Scientist: One phenylalanine near the end of a target helix touches five residues of our starting design, an 83-residue minibinder. The target is an HTH LytTR-type domain-containing protein from Bacillales.

Target sequence: MHILSVTSCPDGLSGIYNLSVDAVNYMEGDSAQRRVVIYTLTDVFYMPGSIKFWQTALNNSGYAFADIDRNILVNSANVKLLDSDKKEAYFDYEIKKQSQRCGIAFHKYKVHELFIRTFNPDVVIR

Starting binder: MKKELTKEEKELKELGFQTMLQAAKIVAKRLKRDPDEDEFETMMKNLKRFAKLFPEELSEEQKEEFRRLLKELEKAYRRIIKQ

Colleague: That is target Phe119, which forms an oily patch with Val111, Leu114 and Phe115. Every structure here, and every gain, loss or tie, is a computational estimate rather than a measurement.

Scientist: We begin with Gly16Ile + Met43Ser. In the binder's first helix, Gly16 grazes target Val111; in its second, Met43 rests on target Phe119.

Colleague: The modelled interface improves, making this the running best. Ile16 packs against Val111, Ser43 has no steady contact, and binder Phe50 gains target Phe115. Isoleucine plausibly fills a hydrophobic gap, though neither swap can take sole credit.

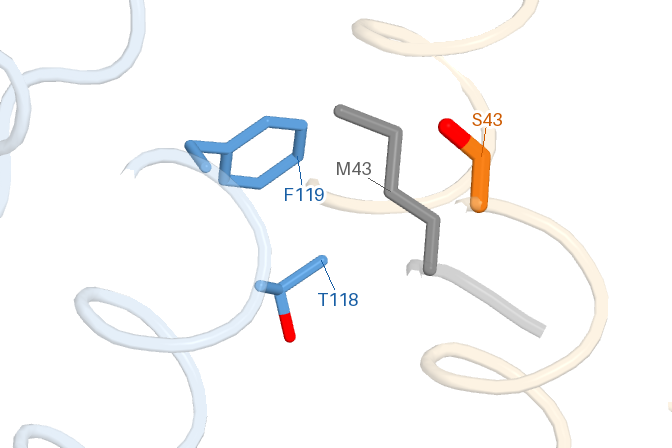
Met43Ser beside target Thr118 and Phe119, with the old side chain gray, the new one orange and target residues blue. Dashes in these pictures mark polar contacts in a single prediction; some don't hold up in repeat predictions, and the text doesn't count them.

Scientist: What about Arg30Glu + Phe54Trp? Arg30 hydrogen-bonds to the target's Gly62 backbone and touches its Phe119. Phe54, in a binder loop, lies against target Lys110 and Val111.

Colleague: The pair is computed to be strongly unfavorable, with no reliable binding pose. Glutamate cannot donate that hydrogen bond, and tryptophan may be too bulky; either could be responsible.

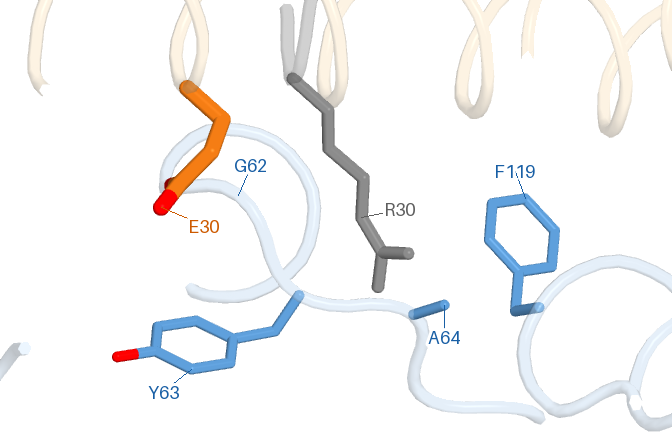
Arg30Glu near target Gly62, Tyr63, Ala64 and Phe119.

Scientist: And Thr19Leu + Val27Trp, in the first helix? Thr19 meets target Val111 and Phe115, while Val27 meets target Phe119.

Colleague: Predicted affinity is far lower, and the binder's placement becomes uncertain. Both side chains grow, so one or both may crowd the patch.

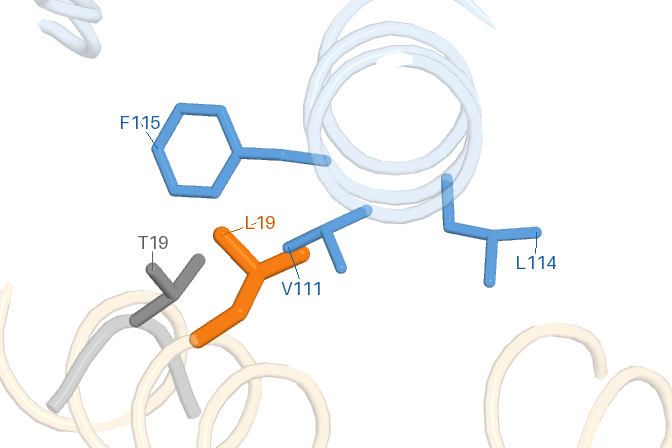
Thr19Leu with target Val111, Leu114 and Phe115.

Scientist: How does Phe54Tyr fare, where the ring sits on target Lys110 and Val111?

Colleague: It is predicted to be harmful. Tyr54 only brushes those two and target Leu114. The added hydroxyl may keep the ring from settling against them.

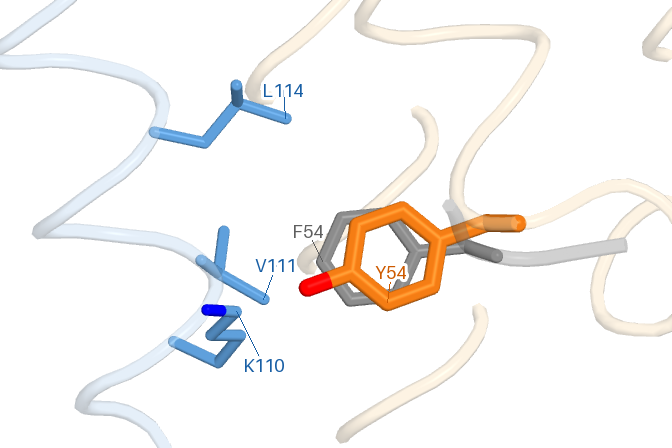
Phe54Tyr beside target Lys110, Val111 and Leu114.

Scientist: Next is Ala23Glu, at a first-helix alanine tucked against target Phe115 and Phe119.

Colleague: The modelled interface deteriorates sharply, leaving no dependable pose. A space suited to a methyl group between aromatic rings probably cannot take a larger, charged side chain.

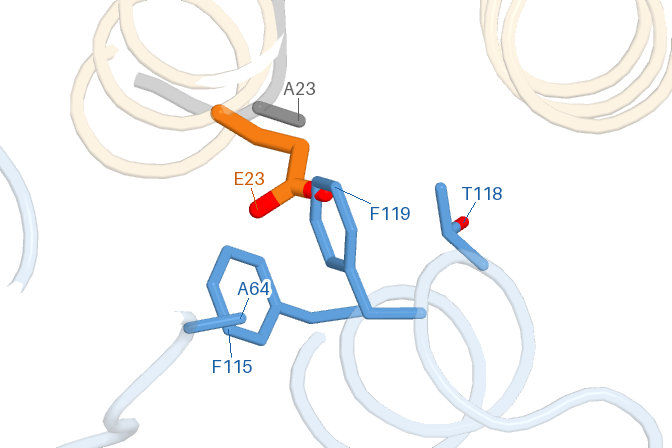
Ala23Glu laid onto the earlier pose, near target Ala64, Phe115, Thr118 and Phe119.

Scientist: Further along that helix, Lys29 leans on target Asn60. What does Lys29Gln do?

Colleague: It is computed to be very unfavorable. Gln29 still leans on Asn60, so the contacts don't explain it. Losing the positive charge might matter.

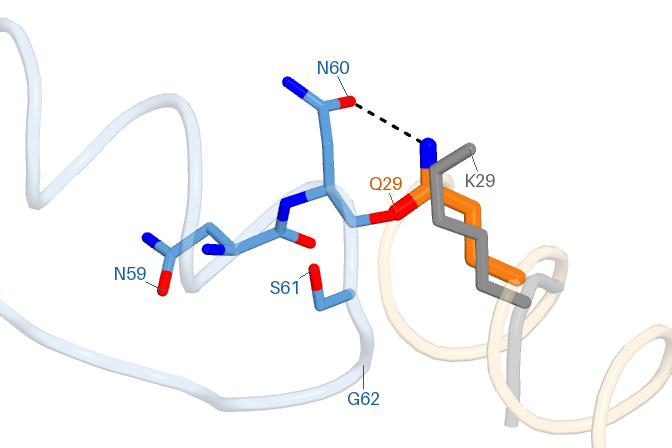
Lys29Gln beside target Asn59, Asn60, Ser61 and Gly62.

Scientist: In the second helix, binder Asn46 touches target Thr118. What about Asn46Tyr?

Colleague: Predicted affinity is higher, and the swap joins the running best. Tyr46 keeps Thr118 and adds target Arg117. Its broad ring likely covers surface that asparagine cannot reach.

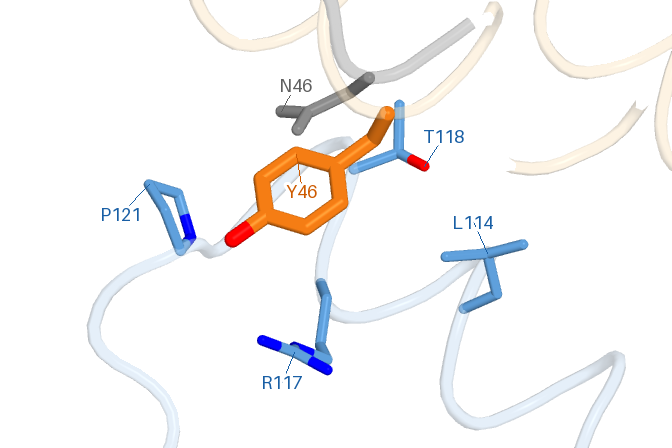
Asn46Tyr with target Leu114, Arg117, Thr118 and Pro121.

Scientist: Now Glu8Leu + Gln22Leu, in the first helix. Glu8 just reaches target His107, and Gln22 skims target Gln55, Asn59, Phe65 and Phe115.

Colleague: This step is predicted to be very harmful, and no trustworthy pose emerges. Such light contacts offer little explanation, and the step cannot separate the two swaps.

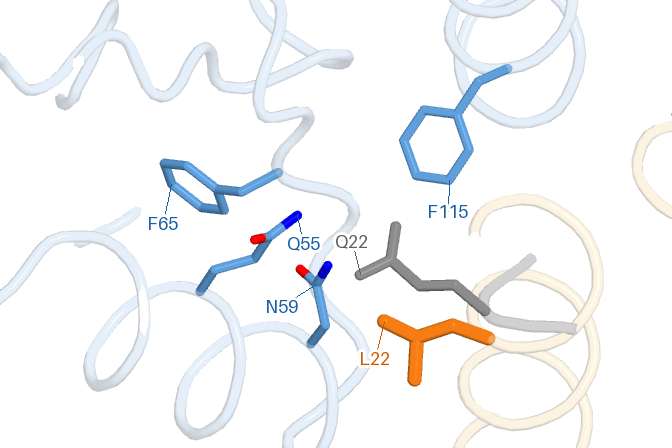
Gln22Leu laid onto the earlier pose, near target Gln55, Asn59, Phe65 and Phe115.

Scientist: And Arg30Gln, replacing the arginine that bonds to target Gly62 and touches target Phe119?

Colleague: Predicted affinity is much lower, again without a reliable pose. Glutamine can donate hydrogen bonds but is shorter and neutral, suggesting that this target loop calls for arginine's reach or charge.

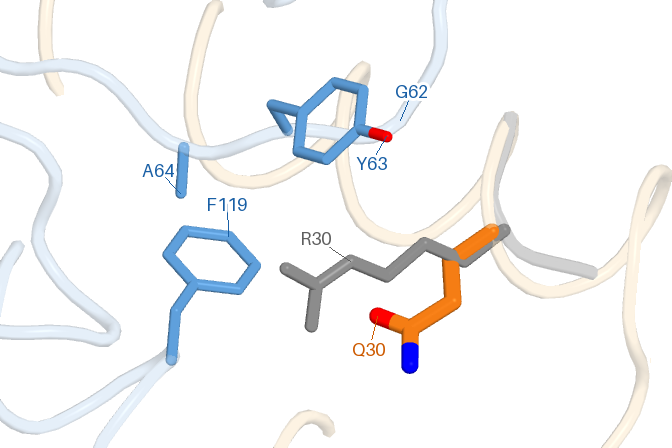
Arg30Gln laid onto the earlier pose, near target Gly62, Tyr63, Ala64 and Phe119.

Scientist: What happens with Phe54Ala, at the loop contact with target Lys110 and Val111?

Colleague: The modelled interface deteriorates. Ala54 holds no steady contact, presumably because a methyl group cannot span the distance that the ring does.

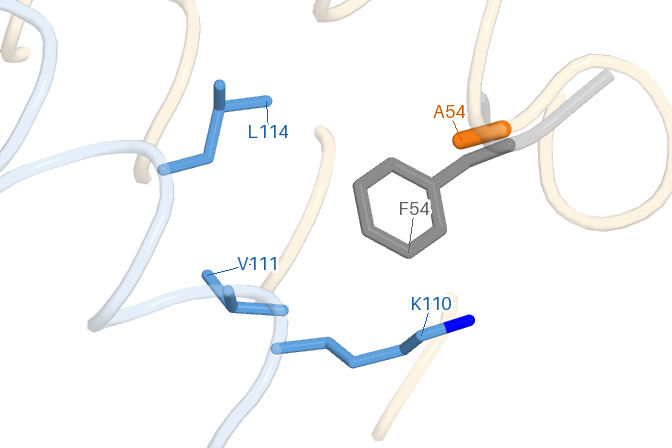
Phe54Ala with target Lys110, Val111 and Leu114.

Scientist: Then Leu15Ala + Asp34Gly. Leu15, in the first helix, lies on target Lys108 and Val111; Asp34, in a binder loop, has no lasting target contact.

Colleague: Together they are predicted to be helpful, and both enter the running best. Ala15 keeps only Lys108, and Gly34 gains no contact, so the contacts give no clear reason. Alanine might ease crowding, or glycine might relax the turn.

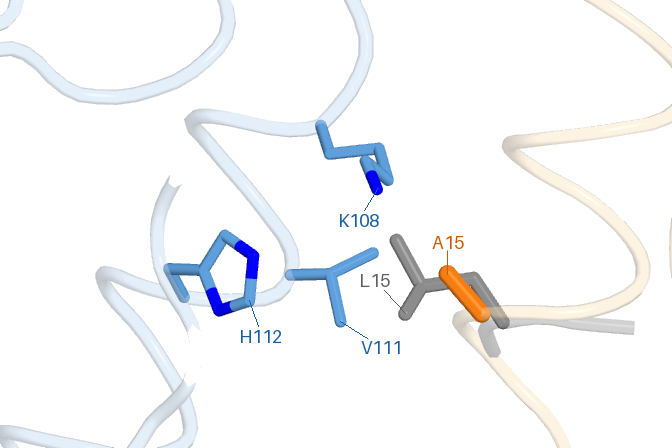
Leu15Ala near target Lys108, Val111 and His112.

Scientist: What about Glu37Leu? That second-helix glutamate has no steady partner on the target.

Colleague: It is computed to be highly unfavorable. Leu37 has no partner either. Binder Leu12 gains target His107 and binder Phe50 gains target Val111, while binder Arg30 loses its packing against target Gly62. The cause is unclear and may be indirect.

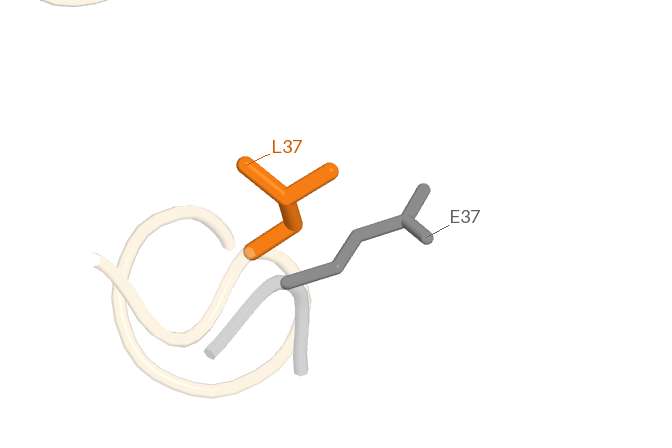
Glu37Leu, with no target residue close enough to draw.

Scientist: Next, Phe50Asp, where a second-helix ring covers target Leu114 and Phe115.

Colleague: The modelled interface deteriorates badly. Asp50 keeps Leu114 and hydrogen-bonds to target Thr118, but leaves Phe115. Despite some gains elsewhere, binder Ile16, Ala23 and Tyr46 lose target Val111, Phe115 and Arg117, respectively. The new bond probably cannot repay putting a charge on an oily surface.

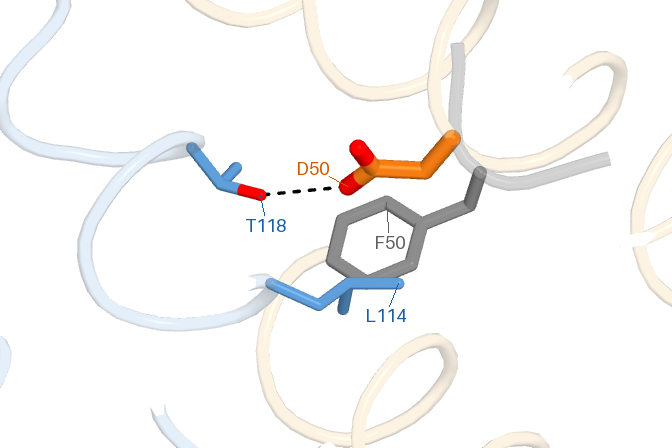
Phe50Asp near target Leu114 and Thr118, with the old binder laid onto the new pose.

Scientist: And Gln22Leu alone? Gln22 now lightly touches target Asn59 and Phe115.

Colleague: It is predicted to be harmless but no real help, so the running best stands. Leu22 sits more firmly on both. That points to Glu8Leu, or the combination, for the earlier pair's loss, although the surrounding design has since changed.

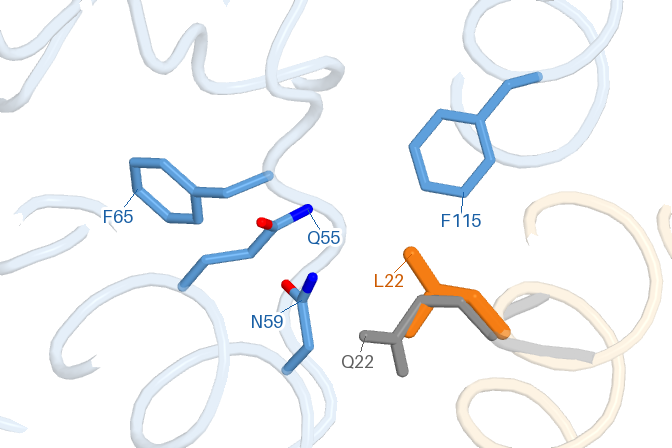
Gln22Leu beside target Gln55, Asn59, Phe65 and Phe115.

Scientist: How about Lys29Asn + Leu47Val? Lys29 rests on target Asn60, and second-helix Leu47 grazes target Thr118.

Colleague: Predicted affinity is far lower. Yet Asn29 hydrogen-bonds to Asn60 and the target's Asn59 backbone, Val47 still grazes Thr118, and binder Arg33 and Phe50 gain contacts. None of that explains the drop, though losing lysine would fit Lys29Gln too.

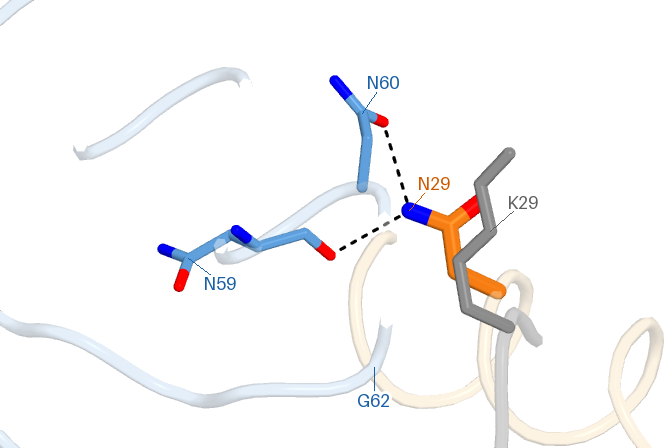
Lys29Asn with target Asn59, Asn60 and Gly62.

Scientist: What of Phe50Asp + Glu60Pro? Phe50 lies on target Leu114 and Phe115; Glu60, in the binder's third helix, makes no stable target contact.

Colleague: The step is computed to be unfavorable, though less so than Phe50Asp alone. Asp50 again touches Leu114 and bonds to target Thr118, and the same packing is lost elsewhere. Proline may soften the damage, but the contacts don't show how.

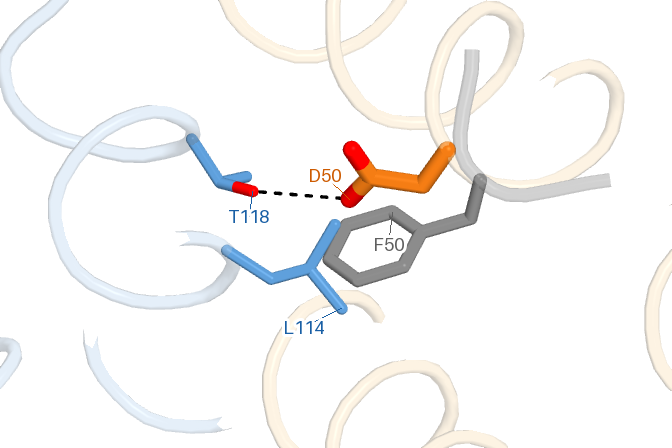
Phe50Asp beside target Leu114 and Thr118, with the old binder laid onto the new pose.

Scientist: Which design is best overall?

Colleague: The one carrying Leu15Ala + Gly16Ile + Asp34Gly + Met43Ser + Asn46Tyr. Its predicted affinity is far higher than the starting design's, and its interface is modelled with confidence.

Final binder: MKKELTKEEKELKEAIFQTMLQAAKIVAKRLKRGPDEDEFETSMKYLKRFAKLFPEELSEEQKEEFRRLLKELEKAYRRIIKQ

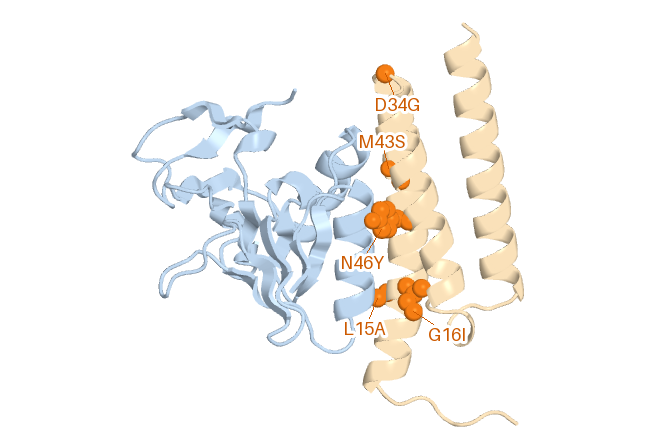
The final complex, with the target pale blue, the binder pale orange and changed side chains as orange spheres.

Scientist: So what does this target want from a binder?

Colleague: The predictions favor closely fitted, mostly nonpolar cover for target Val111, Leu114, Phe115 and Phe119. The binder's first helix supplies Ile16, Thr19, a small Ala23, Ile26 and Val27. Aromatic rings complete the face: phenylalanine at binder positions 50 and 54, and tyrosine at 46, reaching target Arg117 and Thr118. Tyr46 is the only gain traced to a single swap. At the polar edge, the predictions favor long, positive side chains, with binder Lys29 on target Asn60 and binder Arg30 bonding to the target's Gly62 backbone.

They argue against acidic residues at binder positions 23 and 50, enlarging 19 and 27 together, shorter neutral residues at 29 or 30, and tyrosine or alanine at 54. They also prefer glutamate to leucine at 37, though neither steadily touches the target. Extra contacts or hydrogen bonds alone do not ensure higher predicted affinity.